A phenylalanine near the C-terminus of a DUF2513 domain-containing protein from Sphingobium offers a binder both an aromatic ring to lean against and a backbone to hydrogen-bond with. It belongs to a mostly helical site, approached here by a nanobody.

Target: MKRDPELIRDLMLAMEGAKSAELLKVPRLVGRDRLQVEHHFRLLTEAGLVTAGYVSPDGRRWIAIRLTWRGHEYLDQIRDPQVWRLTKAAMRKTGSWSLETMAAIAKSLIVARLGFLGVDVGI

Starting nanobody: QVQLVESGGGLVQAGGSLRLSCAASGYTDSLAFMGWFRQAPGKEREGVAAMSLKYGVTLYADSVKGRFTISRDKGKNTVYLQMDSLKPEDTATYYCAALPKSSTNGEWGQWGQGTQVTVSS

Co-folded model of the target and the binder:
């Protein structure tokens, strides 16, 4: 099952937008296969972008689900629709997909756009 | 330090085309983006087009999208701005600028001297 960067972003946005700080189950995504969503949730756990307070012995149920601090930082980099569109275009040119490279591209775009739009926001 | 030298400005009739060039020299490995800004009399300077030197990602102002194209020379630190379907509203001084890799606040810290583009009716 291939990694789908669009599904990853949608899943992380759904987790951030939930009413509770911790979830009792992996969110459903409209138009997405449940097994595909659960597979991507596990991949995000392995990447340290999400976490669960409990994982069942069969590895198929998760409780107390949340974005990690790293997960929030990553989502902030790719949240903006223009940054996301341009980042995906750059990733397609390279023919490879990497969370590190994607984040680096997105961050560089965010910084360049600040001066391009004339906004100076100190860090 | 980095030096930026623009060329290719001039007078052109509406609907015409111009190609601007910007050559970067010096410590160019320090640069993340190169691009073009413009300033018309009585207006604030605005971004026109920019390109990531490492990733080739491009940014465009909405007012020029589809008419202007930024590109670069492989193996050289020269960027070009192809300006097609020019309008009188594009009349401005055009500046080449560079964004350092070290910038975290979006400050474009390197600037050329500017080249005049005048589009007549």
């Amino acid at each position: 099952m291939k990694r789908d960067p669009e599904l990853i972003r949608d899943l992380m946005l759904a987790m951030e937008g939930a009413k509770s700080a911790e979830l009792l189950k992996v969110p459903r995504l409209v138009g997405r296969d449940r097994l595909q969503v659960e597979h991507h949730f596990r991949l995000l756990t392995e990447a340290g972008l999400v976490t669960a307070g409990y994982v069942s012995p069969d590895g198929r149920r998760w409780i107390a689900i949340r974005l990690t601090w790293r997960g929030h930082e990553y989502l902030d980099q790719i949240r903006d629709p223009q940054v996301w569109r341009l980042t995906k275009a750059a990733m397609r040119k390279t023919g490879s997909w990497s969370l590190e490279t994607m984040a680096a591209i997105a961050k560089s775009l965010i910084v360049a756009r600040l001066g391009f739009l004339g906004v100076d926001v100190g860090i | 330090q980095v030096q930026l030298v623009e060329s290719g400005g001039g007078l052109v009739q509406a609907g015409g085309s111009l190609r601007l060039s910007c050559a970067a020299s010096g410590y160019t490995d320090s640069l993340a983006f190169m691009g073009w800004f413009r300033q018309a009399p009585g207006k604030e300077r605005e971004g026109v087009a920019a390109m990531s030197l490492k990733y080739g990602v491009t940014l465009y102002a909405d007012s020029v999208k589809g008419r202007f194209t930024i590109s670069r020379d492989k193996g050289k630190n020269t960027v070009y701005l192809q300006m097609d379907s020019l309008k009188p509203e594009d009349t401005a001084t055009y500046y080449c600028a560079a964004l350092p890799k070290s910038s975290t606040n979006g400050e474009w810290g390197q600037w050329g001297q500017g080249t005049q583009v005048t589009v007549s009716s």

Every structure here is modelled, and every effect on binding is predicted from those models, not measured. Numbering is sequential along each chain, not an antibody scheme.

That phenylalanine, target F116, initially meets binder F37, A50 and L59, and shares a backbone hydrogen bond with binder G47. All mutations are in the binder, and the starting nanobody begins as the best design so far.

## Design 1

Q: Binder F33 in CDR1 covers target S108, L109 and A112; A50 in CDR2 meets target F116; N105 in CDR3 grazes target L114. What do F33L, A50G and N105T do?

A: They bring a large predicted loss, with no reliable placement. Shrinking two contacting side chains may leave gaps.

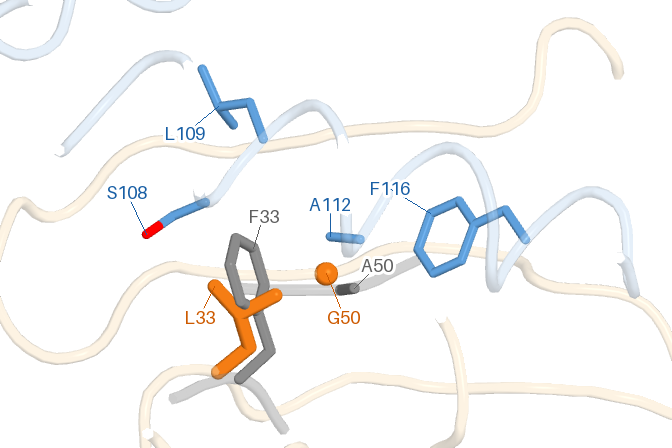
F33L and A50G near target S108, L109, A112 and F116, with old side chains gray, new ones orange and target residues blue. Throughout, dashed lines are the polar contacts of just the one model drawn; the discussion ignores those that don't recur across predictions.

## Design 2

Q: Binder L59 in CDR2 lies against target L109, A112, R113 and F116, while binder N105 is peripheral. How do L59Y and N105R fare?

A: This is expected to be a much weaker binder. No dependable complex emerges, so contacts cannot explain why.

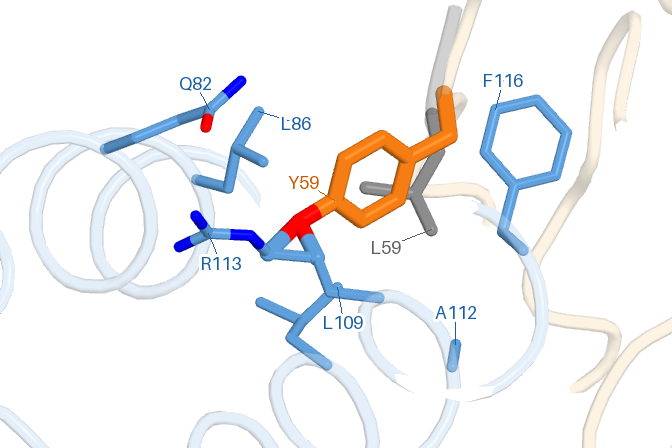
L59Y among target L109, A112, R113 and F116.

## Design 3

Q: Binder Y55 in CDR2 touches target I105, and G106 in CDR3 shares a backbone hydrogen bond with target G115. What about Y55F with G106S?

A: The predicted loss is large, and the binding position uncertain. The hydroxyl or glycine's flexibility may matter.

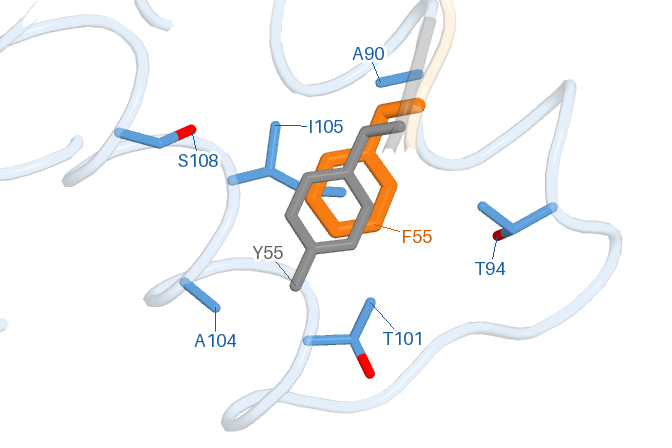
Y55F near target A90, T94 and I105.

## Design 4

Q: In CDR2, S52 has no steady partner and T58 brushes target L86. In CDR3, W108 contacts target A112 and G115, hydrogen-bonding to the former's backbone. What follows from S52F, T58A and W108Y?

A: A predicted gain makes this the best design so far. F52 reaches target I105, S108 and L109, plausibly burying more nonpolar surface, though no mutation is tested alone. Binder A58 stays marginal, and Y108 keeps the hydrogen bond.

Elsewhere, binder Y55 gains target A90 and T94, and binder V57 trades target L109 for A89. Binder L59 loosens from target L109, and binder G106 loses its hydrogen bond.

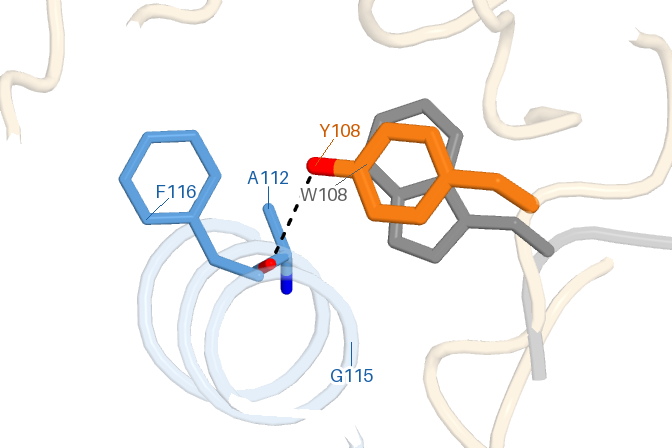
W108Y beside target A112, G115 and F116.

## Design 5

Q: In CDR3, T104 and G106 now skim target V111, the latter also target G115. What happens with T104Y and G106L?

A: Expect a much weaker binder. The model settles on no clear arrangement, perhaps because the loop cannot accommodate the bulk.

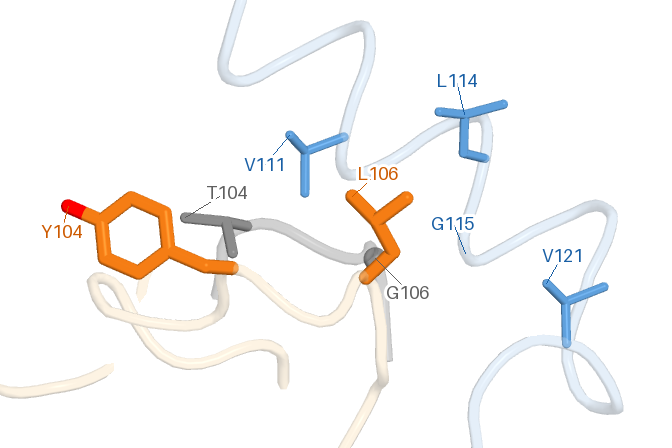
G106L and T104Y near target V111, L114 and G115.

## Design 6

Q: Binder F33 covers target S108, L109 and A112, while binder T104 and N105 graze target V111. Where do F33Q, T104Y and N105D lead?

A: To a large predicted loss, without a trustworthy complex. Polar glutamine may replace the ring poorly.

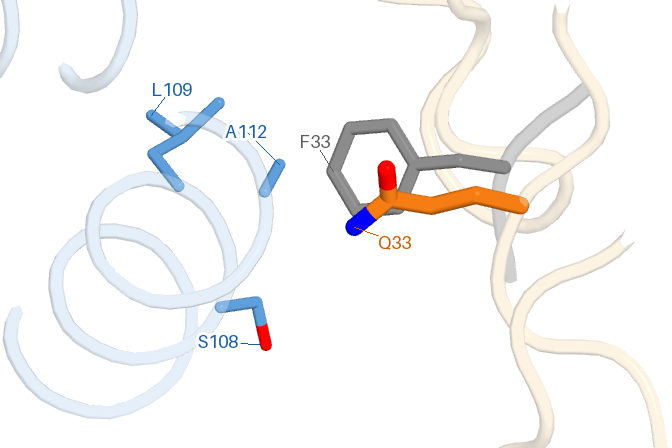
F33Q facing target S108, L109 and A112.

## Design 7

Q: Binder L59 now only brushes target L86, L109, A112, R113 and F116; E107 in CDR3 has no steady partner. What do L59F and E107N bring?

A: This is expected to be a stronger binder, and becomes the best design so far. F59 sits firmly against those same residues, while binder N107 still lacks a partner. The larger ring probably fills the space better, although the mutations are not separated.

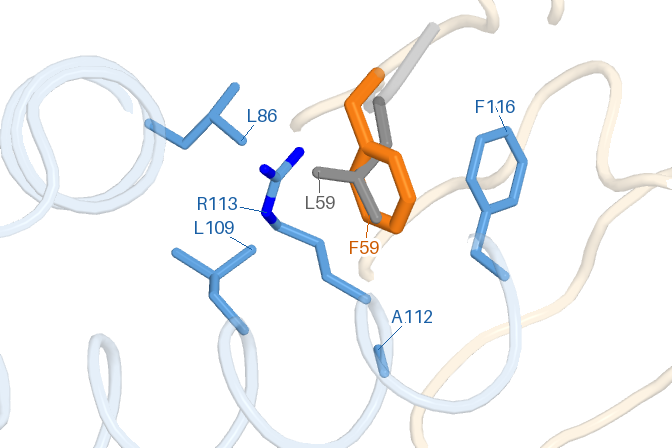
L59F among target L86, L109, A112, R113 and F116.

## Design 8

Q: Binder F33 and CDR3's L99 both meet target A112, and binder T104 skims target V111. How about F33Y, L99W and T104I?

A: A large loss is predicted, with no convincing placement. Tryptophan may crowd the helix.

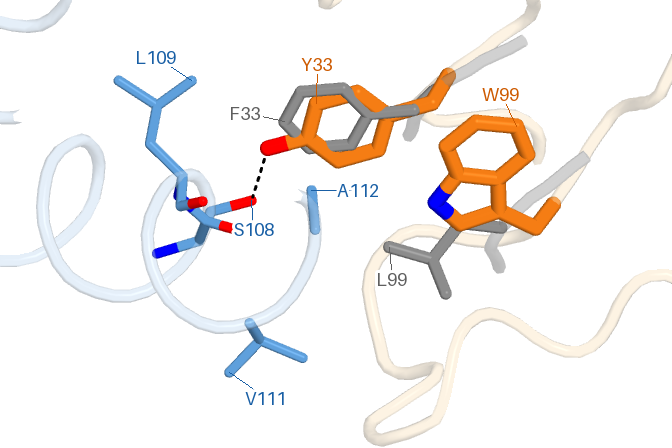
F33Y and L99W near target S108, L109, V111 and A112.

## Design 9

Q: Binder F33 covers target S108, L109 and A112, and binder Y108 hydrogen-bonds to the A112 backbone. What comes of F33Y with Y108F?

A: Predicted binding is about unchanged, and neither mutation is kept. Y33 hydrogen-bonds to target S108 and the backbones of S108 and L109, while binder F108 loses its bond. Binder F37 releases target G115, and binder F52 target I105. These changes may cancel.

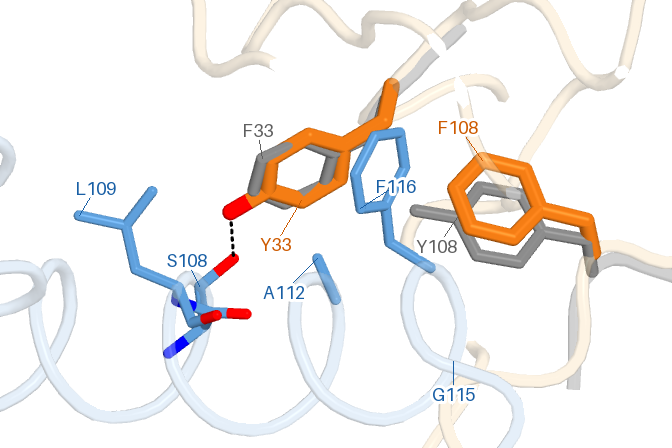
F33Y and Y108F along target S108, L109, A112 and G115.

## Design 10

Q: Binder F33 and F52 share target S108 and L109, and binder L99 meets target A112. What do F33E, F52M and L99V do?

A: The result is expected to be a much weaker binder. E33 retains only target A112, M52 trades target I105 for A112, V99 disengages, and binder Y108 loses its hydrogen bond. Charge probably suits this largely nonpolar patch poorly.

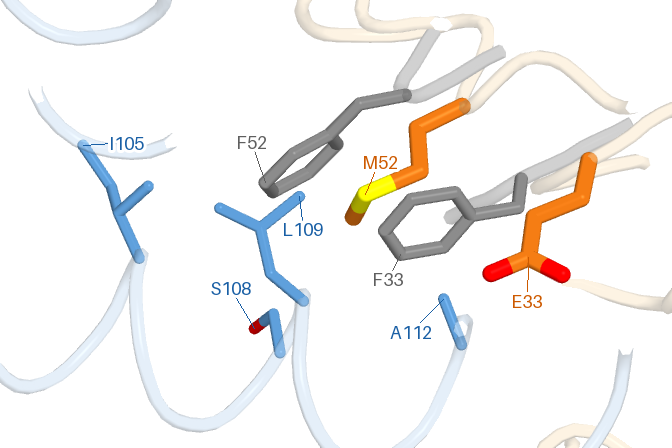
F52M and F33E near target I105, S108, L109 and A112.

## Design 11

Q: Binder F52 rests on target I105, S108 and L109; binder N105 grazes target V111 and V121. What if F52I joins N105I?

A: A large predicted loss follows, with no reliable complex. Branched isoleucine may lack the ring's reach.

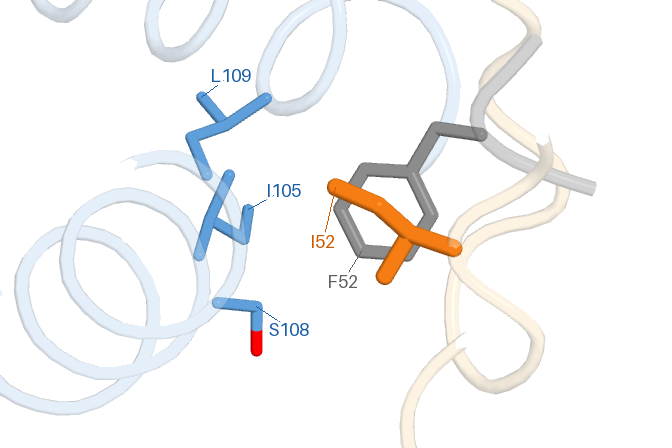
F52I beside target I105, S108 and L109.

## Design 12

Q: Binder F59 nestles among target L86, L109, A112, R113 and F116; CDR3's S103 and T104 skim target V111. How do F59Y, S103T and T104D fare?

A: The predicted loss is large. The nanobody shifts: Y59 keeps target L86 and F116 and hydrogen-bonds to the A112 backbone, which binder Y108 releases. Accommodating the hydroxyl may displace the ring.

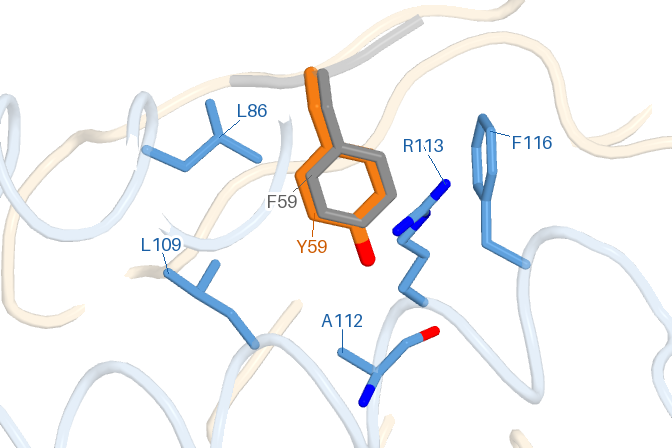
F59Y among target L86, L109, A112 and F116.

## Design 13

Q: Binder F59 occupies that same niche, and binder L99 touches target A112. What about F59L with L99M?

A: Much weaker binding is expected. L59 loses target L109 and F116, and binder Y108 its hydrogen bond, while M99 keeps target A112. This suggests that leucine underfills the space.

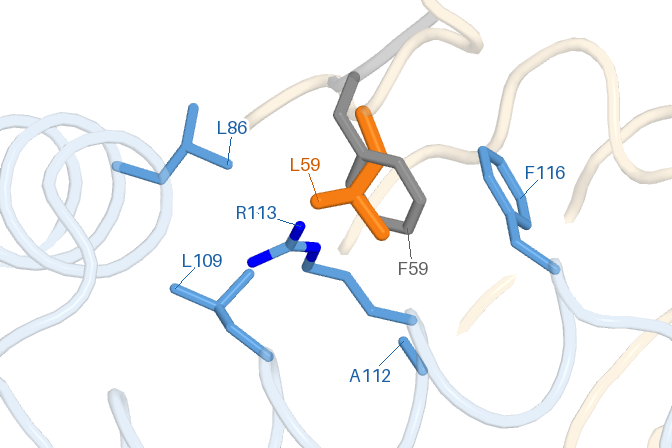
F59L near target L86, L109, R113 and F116.

## Design 14

Q: Binder F52 covers target I105, S108 and L109, binder L99 meets target A112, and binder N105 is peripheral. What follows from F52N, L99M and N105Y?

A: They give a large predicted loss and no clear placement. Small, polar asparagine may leave nonpolar surface uncovered.

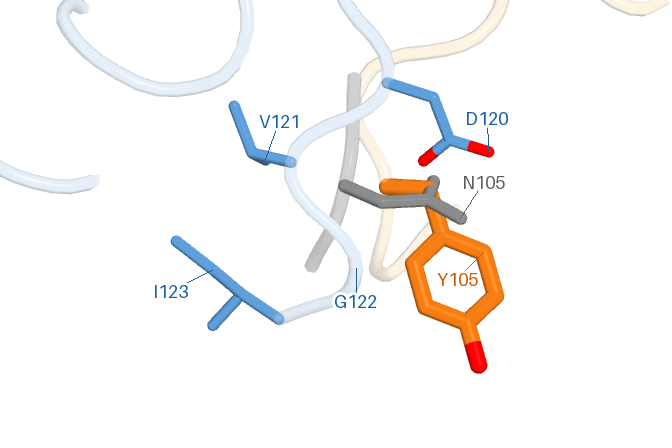
N105Y near target D120, V121, G122 and I123.

## Design 15

Q: Binder F33 spans target S108, L109 and A112; binder N105 brushes target V111 and V121. What do F33V and N105S bring?

A: This is expected to be a much weaker binder. V33 merely grazes target A112, and binder F37 and F52 lose target G115 and I105, respectively. S105 keeps its light contacts, so the missing ring is the likelier cause.

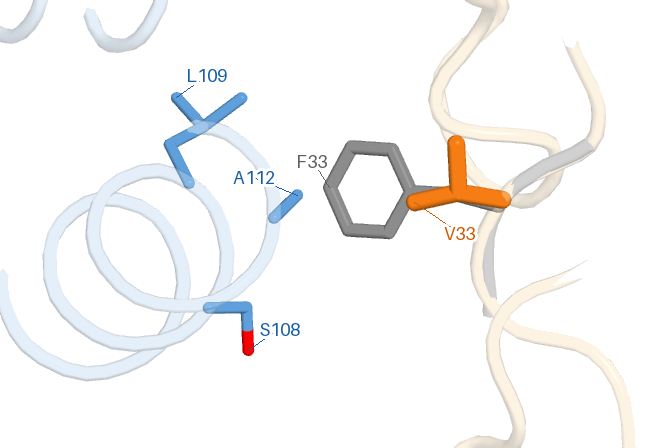
F33V facing target S108, L109 and A112.

## What the target wants

Design 7 is best overall, carrying S52F, T58A, L59F, E107N and W108Y. It is expected to be a much stronger binder than the start, with moderate confidence in its modelled interface.

Final nanobody: QVQLVESGGGLVQAGGSLRLSCAASGYTDSLAFMGWFRQAPGKEREGVAAMFLKYGVAFYADSVKGRFTISRDKGKNTVYLQMDSLKPEDTATYYCAALPKSSTNGNYGQWGQGTQVTVSS

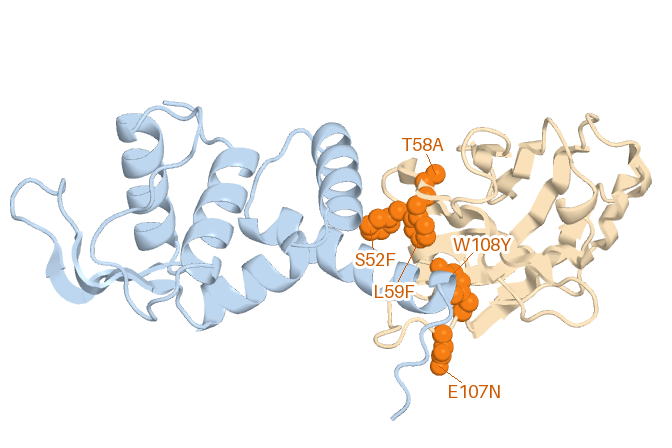
The final complex, with the target pale blue, the binder pale orange and mutated side chains as orange spheres.

The predictions favor aromatic rings along the target helix from I105 to F116: phenylalanine at binder positions 33, 52 and 59, with tyrosine apparently tolerable at 33. Binder F37, G47 and A50 hold target F116, while binder L99 and Y108 meet target A112.

They disfavor smaller or charged residues at 33, nonaromatic residues at 52, and tyrosine or leucine at 59. Every design altering binder position 99 or 103–106 also shows a predicted loss. Since mutations always come in groups, each preference remains an inference.